# Side-chain choices in a minibinder against a Morganellaceae bacteriophage protein

The site on this target, a bacteriophage protein from Morganellaceae (possibly a single domain of it), posed a problem of mixed chemistry. Its strands and loops carried hydrophobic side chains among charged groups and backbone amides. A binder has to cover greasy surface without leaving the nearby polar atoms stripped of water and short of partners.

Target sequence: MLVEITLSPIPNQTTSFTIGTDLIDLTLESRLGNIFATVQKNGEYLVCNRICRNLSYICRWLVFVDIEGNTDPQYTGLGSRYKLVWNDEI

Starting minibinder, 84 residues: QFTPEEVAAILFKLSIPPDSPAHKYKIELFDEFMKKMDENGVDLNAKESKSPETRKRYYEQHKEVLLEFAKEKGIEVDVSRFEQ

Every structure and effect described here came from a computed prediction of the interface, and none was measured. Each mutant was made from the best design so far, called the baseline, and compared with it. All changes were in the binder.

## p.Phe2Gln and p.Lys13Met

Loop residue Phe2 became polar glutamine, and Lys13 in helix 1 became uncharged methionine. The starting design could not be placed reliably on the target, so neither had assignable contacts. The mutant came out behind in the prediction. Its placement was also uncertain, leaving no structural explanation.

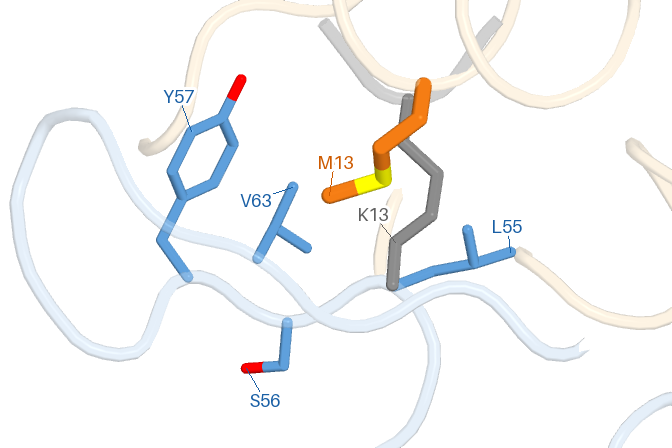
The p.Lys13Met change with target Leu55, Tyr57 and Val63, with the old side chain gray, the new one orange and target residues blue. Here and below, any dashes link polar atoms that lie close in one sampled model; the text follows the consensus of the predictions, so the two can differ.

## p.His23Ala

His23 in helix 2, which had no dependable partner in the starting model, lost its imidazole ring. The prediction came out about level, and the change was not kept. With neither design convincingly docked, this said little about the ring's value.

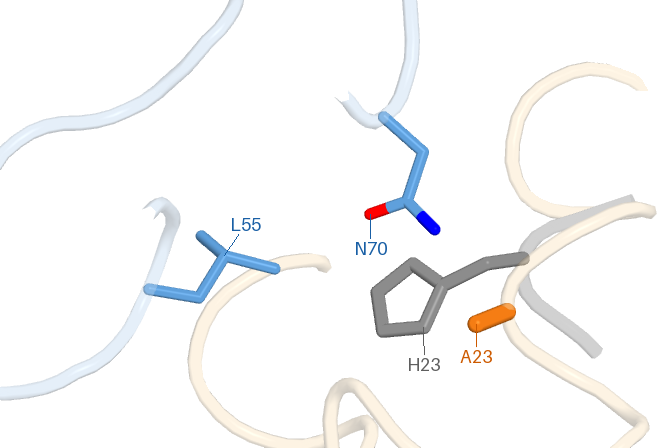
The p.His23Ala change beside target Leu55 and Asn70.

## p.Pro18Ile and p.Arg81Glu

Two loop residues with unknown contacts changed together: isoleucine lifted the backbone restraint of Pro18, and glutamate reversed the charge of Arg81. The pair fell behind in the prediction. No trustworthy binding mode emerged to suggest which change was responsible.

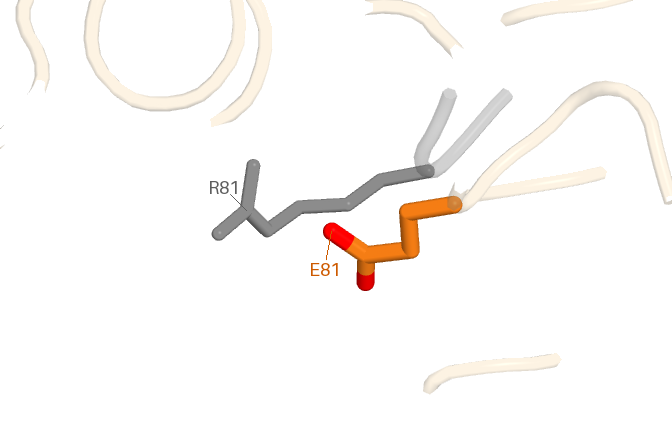
The p.Arg81Glu change, with no target residue near enough to draw.

## p.Lys13Val and p.Phe82Tyr

Lys13 became valine and loop residue Phe82 gained a hydroxyl, again with no reliable starting contacts. The prediction put this mutant behind the baseline, and its docking stayed unresolved. Valine's low helix propensity may have contributed, but neither change was isolated.

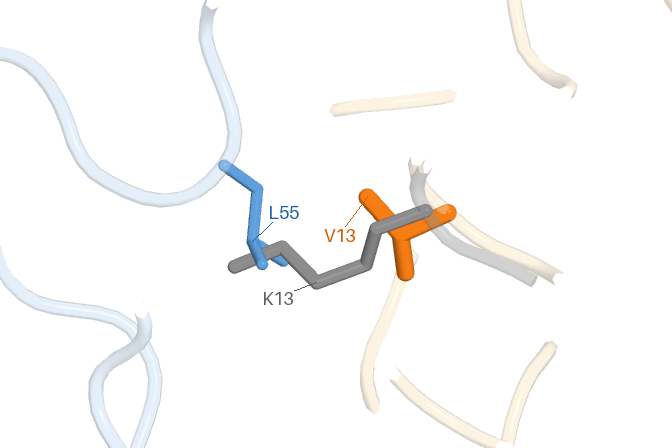
The p.Lys13Val change near target Leu55.

## p.His23Ala and p.Arg81Ala

His23 and Arg81, both without established partners, were trimmed to alanine. This mutant came out behind in the prediction and still lacked a definite position. Since p.His23Ala alone had been neutral, losing the arginine, alone or in combination, was the likelier cause.

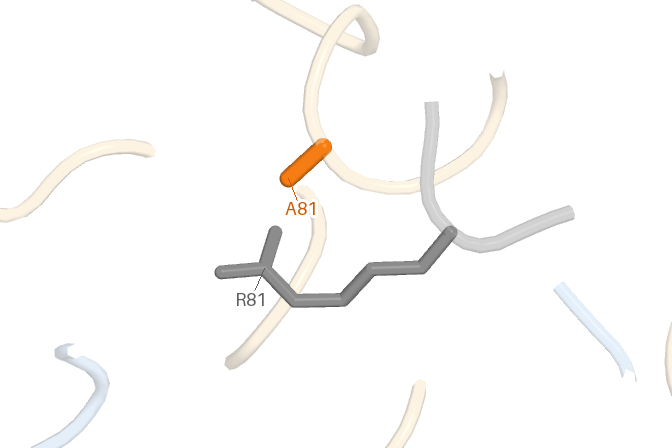
The p.Arg81Ala change, with no target residue within drawing distance.

## p.Phe2Leu

Aromatic Phe2, whose contacts were undefined, became the smaller, aliphatic leucine. The mutant came out ahead in the prediction and became the baseline. The binder now had a credible pose, with its Leu2 against target strand residues Glu4 and Lys83. Charged side chains have hydrocarbon stems, and leucine may have fitted against these more easily than a rigid ring.

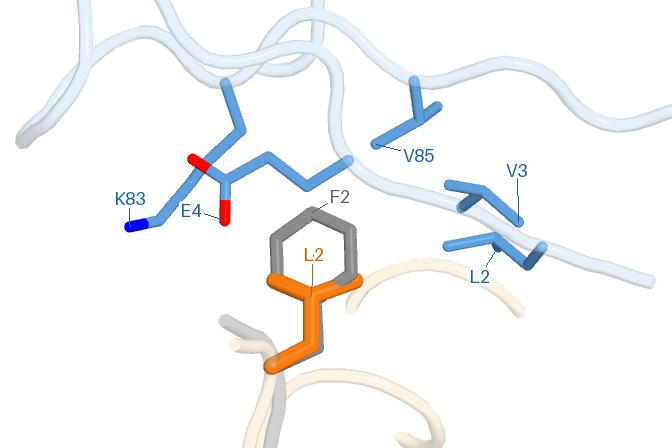
The p.Phe2Leu change among target Leu2, Glu4, Lys83 and Val85.

## p.His23Ala with binder Leu2 in place

In the new baseline, His23 rested against target loop residues Leu55 and Asn70. Replacing it with alanine put the mutant far behind in the prediction, and the defined pose was lost. The ring probably supported helix 2 against these loops. The same change had looked harmless earlier, presumably because there was no settled interface to disrupt.

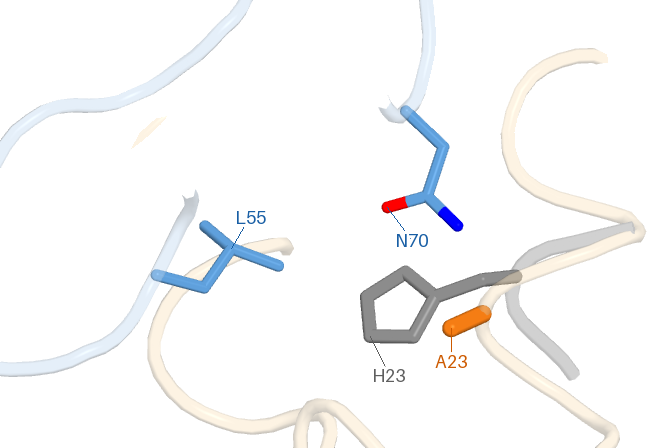
The p.His23Ala change next to target Leu55 and Asn70.

## p.Arg81Asn and p.Gln84Ile

In the binder's tail, Arg81 became asparagine and Gln84 isoleucine. Arg81 had lain against target Tyr57 and hydrogen-bonded to the backbone of target Arg60, while Gln84 touched target Glu89. The pair came out far behind in the prediction, with no reliable docking. Asparagine may have lacked arginine's reach, though isoleucine beside a carboxylate could also have hurt.

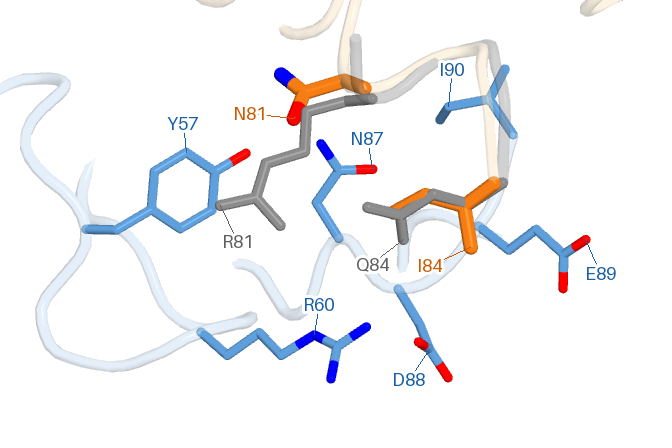
The p.Arg81Asn and p.Gln84Ile changes with target Tyr57, Arg60, Asn87 and Glu89.

## p.Lys26Leu

Leucine replaced Lys26 of helix 2, which had contacted target Gly69 and hydrogen-bonded to its backbone. The mutant finished behind in the prediction. The binder adopted a different pose, with Leu26 on target Leu55. Leucine's side chain cannot donate a hydrogen bond, so the lysine had probably helped set the binder's orientation.

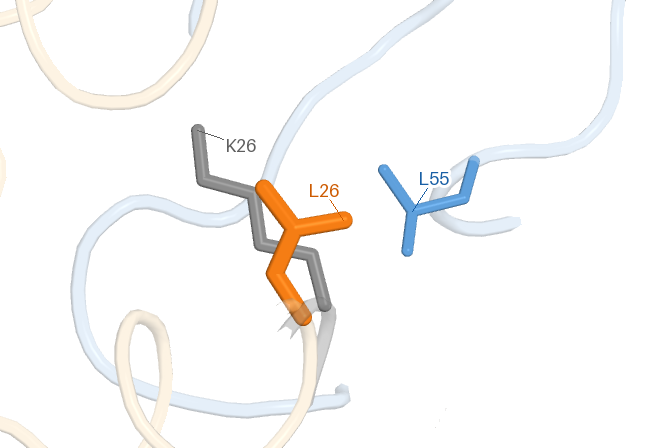
The p.Lys26Leu change near target Leu55.

## p.Lys13Phe

Lys13, which leaned on target strand residue Val65, became phenylalanine. This mutant came out far ahead in the prediction and was carried forward. Phe13 kept the Val65 contact, while binder Ile10 gained packing against target Lys83 and binder Lys26 gained a hydrogen bond to the backbone of target Asp66.

A ring probably covered this hydrophobic spot without the cost of partly burying a charge. Methionine and valine had also removed the charge, but alongside other changes and in an undocked design, so they were not fair comparisons.

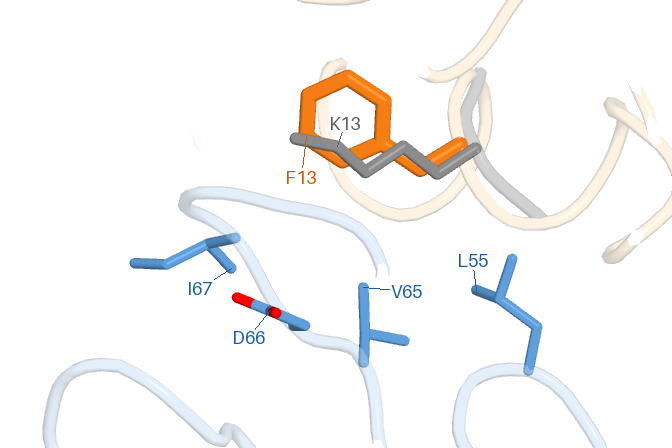
The p.Lys13Phe change with target Leu55, Val65, Asp66 and Ile67.

## p.Ala9Lys

Ala9 in helix 1, which had no consistent target contact, became lysine. The result was about even in the prediction, and the baseline stood. Lys9 hydrogen-bonded to the backbone of target Ile67, but such a bond at an exposed edge may only have replaced one made with water.

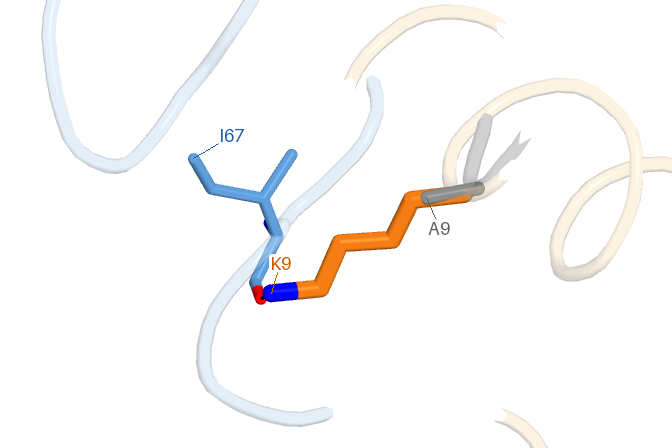
The p.Ala9Lys change beside target Ile67.

## p.Pro18Gln

Glutamine replaced Pro18, which sat against target Leu55 and used its backbone to hydrogen-bond to target Asn70. The mutant came out level in the prediction and was not adopted. Gln18 kept the backbone bond and exchanged the packing for a hydrogen bond to the backbone of target Asn54, apparently an even trade.

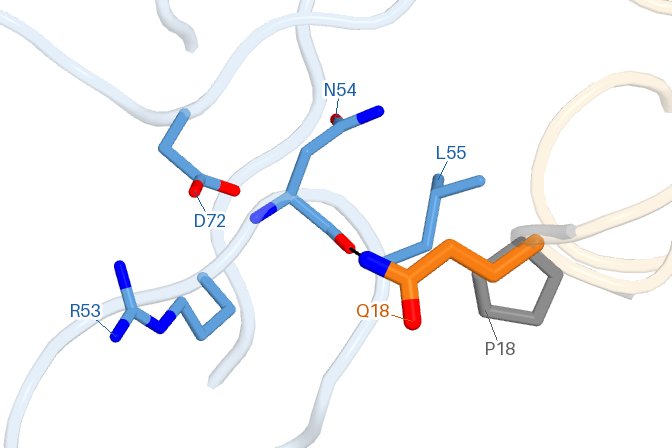
The p.Pro18Gln change with target Arg53, Asn54, Leu55 and Asp72.

## p.Ile27Leu

Ile27 in helix 2, which only grazed target Ile67, became its isomer leucine. The prediction put it neither ahead nor behind, so isoleucine stayed. Leu27 brushed target Ile67 and Glu68, probably too lightly for branching to matter.

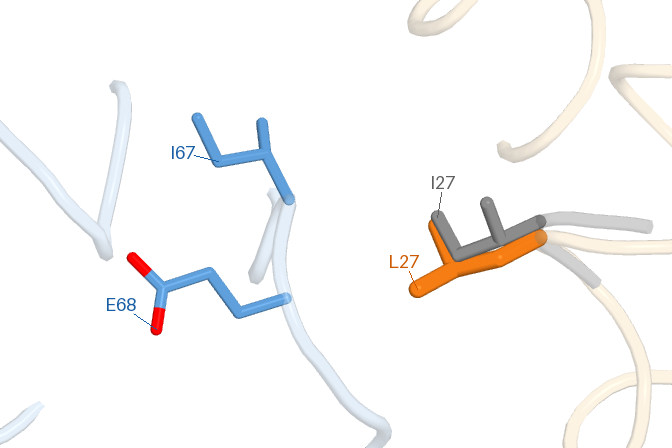
The p.Ile27Leu change near target Ile67 and Glu68.

## p.His23Gly

His23, still nestled against target Leu55 and Asn70, lost its whole side chain. The mutant landed far behind in the prediction and could no longer be placed with confidence. Glycine can destabilize a helix, but helix-friendly alanine had also undone a docked design, so the missing ring was the likelier common cause.

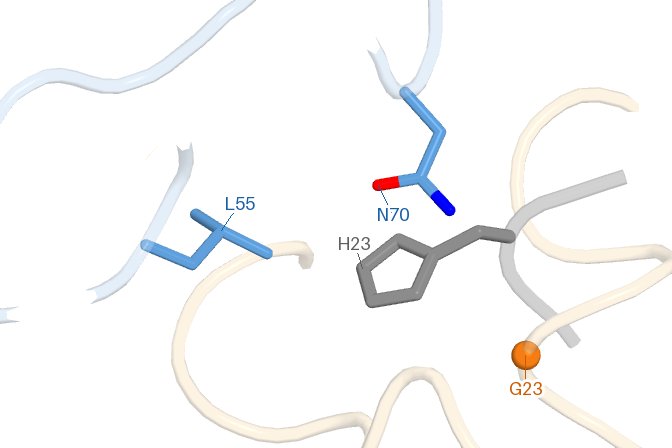
The p.His23Gly change beside target Leu55 and Asn70.

## p.Lys26Asn and p.Ile27Asp

Lys26, hydrogen-bonded to the backbone of target Asp66 and Gly69, became asparagine, while Ile27, at the edge of target Ile67, became aspartate. Together they came out far behind in the prediction, without a dependable pose. Asparagine was probably too short to bridge those backbone groups, and aspartate may have repelled target Glu68.

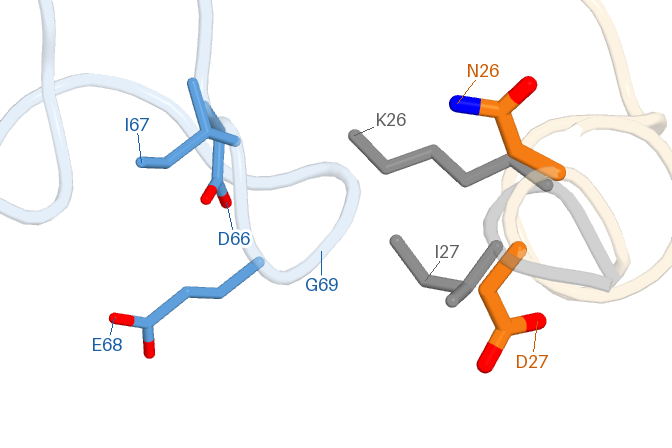
The p.Lys26Asn and p.Ile27Asp changes along target Asp66 to Gly69.

## p.His23Gly and p.Ser80Asp

Glycine replaced His23, the partner of target Leu55 and Asn70, and aspartate replaced Ser80, a loop residue with no persistent contact. The prediction left this mutant far behind, its docking uncertain. The glycine change alone had done as much, so little could be inferred about Asp80.

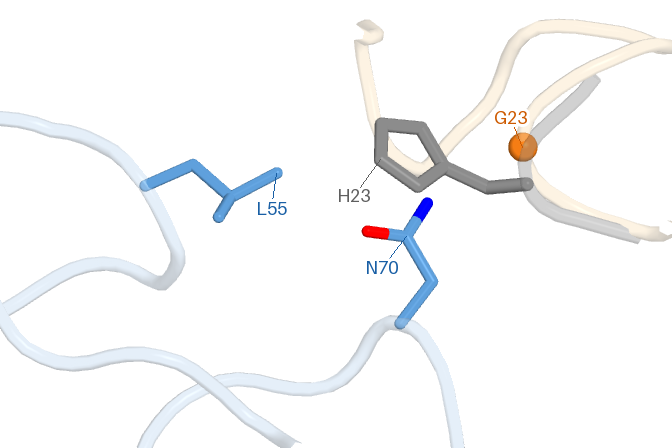
The p.His23Gly change with target Leu55 and Asn70.

## p.Leu2Gln and p.Lys26Glu

Binder Leu2, resting on target Glu4, became glutamine, and Lys26, bonded to the target backbone at Asp66 and Gly69, became glutamate. The mutant came out far behind in the prediction and had no clear binding mode. A carboxylate cannot donate hydrogen bonds to backbone carbonyls, which fitted the other losses at position 26, though Gln2 may have shared the blame.

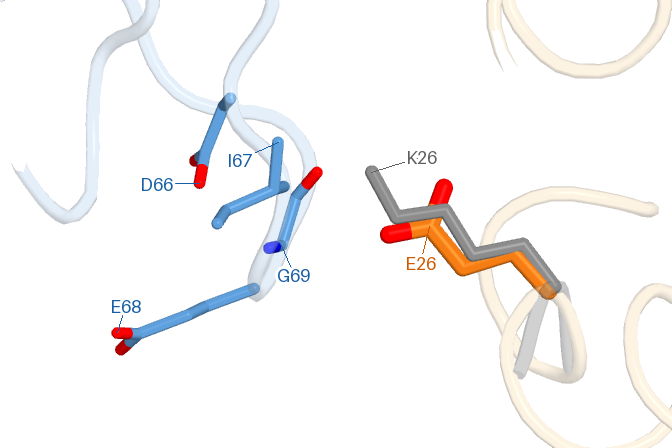
The p.Lys26Glu change facing target Asp66 to Gly69.

## p.Lys47Ala and p.Tyr59Gln

Lys47 in helix 3, with no lasting target contact, became alanine. Tyr59 in helix 4, which touched target Met1 and hydrogen-bonded to the backbone of target Leu2, became glutamine. The pair came out ahead in the prediction and became the baseline.

Neither new residue held a steady contact. Elsewhere, binder Leu2 met target Leu2, binder Arg55 met target Met1, and binder Leu11 left target Leu2. Removing the bulky tyrosine may have let the target's N-terminus settle differently, but neither change could be credited separately.

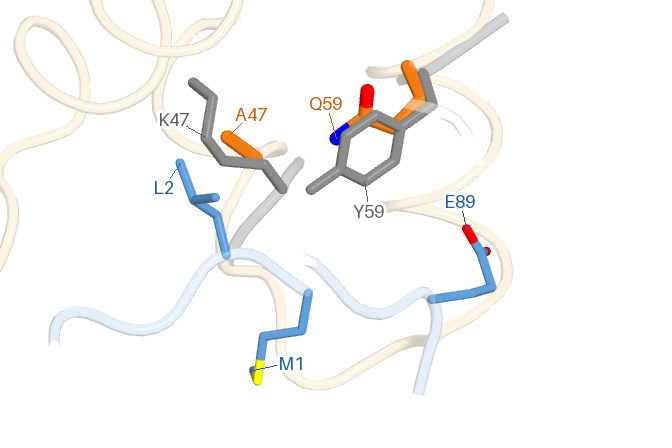
The p.Tyr59Gln and p.Lys47Ala changes, with target Met1, Leu2 and Glu89.

## p.Leu2Tyr and p.Phe82Ser

Binder Leu2, seated against target Leu2 and Glu4, became tyrosine. Phe82, whose backbone hydrogen-bonded to target Asn87, became serine. This mutant fell far behind in the prediction.

Tyr2 kept both partners and added target Val85, and Ser82 kept the backbone bond. Binder Leu11 and Gln84 picked up target Leu2 and Asn87, respectively, while binder Ile10 lost target Val65. The larger ring may have nudged helix 1, or Phe82 may have supported the binder's fold; the contacts did not settle it.

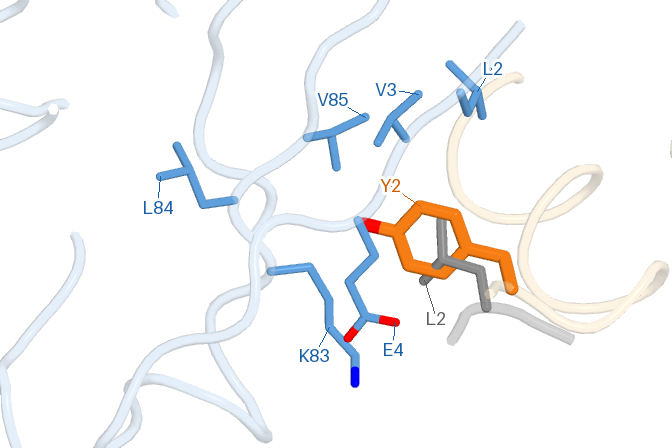
The p.Leu2Tyr change among target Leu2, Glu4, Lys83 and Val85.

## The design with p.Phe2Leu, p.Lys13Phe, p.Lys47Ala and p.Tyr59Gln

The best design carried these four changes and came out far ahead of the start, with a confidently predicted interface.

Final sequence: QLTPEEVAAILFFLSIPPDSPAHKYKIELFDEFMKKMDENGVDLNAAESKSPETRKRYQEQHKEVLLEFAKEKGIEVDVSRFEQ

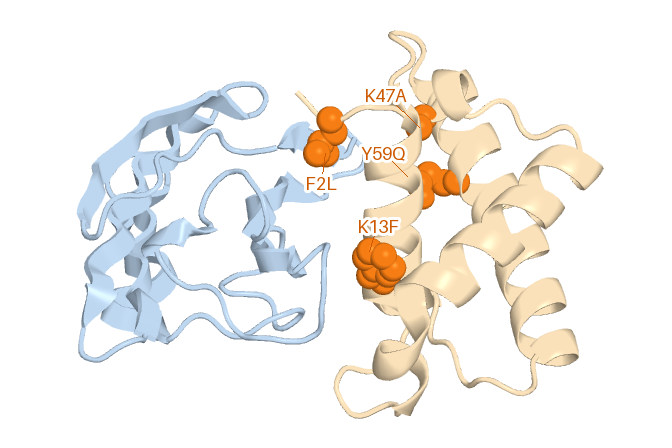
The whole final complex, with the target pale blue, the binder pale orange and side chains that differ from the start as orange spheres.

The predictions favored hydrophobic cover for the target's strands. That meant leucine at binder position 2 against target Leu2 and Glu4, and phenylalanine at 13 against target Val65 and Ile67. Binder Val7, Ile10 and Leu14, never varied, completed the patch over target Leu2, Val63, Val65 and Val85.

At the target's loops, they favored binder His23 against Leu55 and Asn70, and a long hydrogen-bond donor, binder Lys26, for the backbone of Asp66 and Gly69. Binder Arg81, finally bonded to target Leu55 and Tyr57, and Phe82 seemed worth keeping, as did Ala47 and Gln59, though all four were tested only in paired changes. Binder positions 9, 18 and 27 each tolerated a substitution without benefit.

The predictions argued against trimming His23 or giving position 26 a shorter, hydrophobic or acidic side chain. Less certainly, they also disfavored an aromatic or polar residue at binder position 2.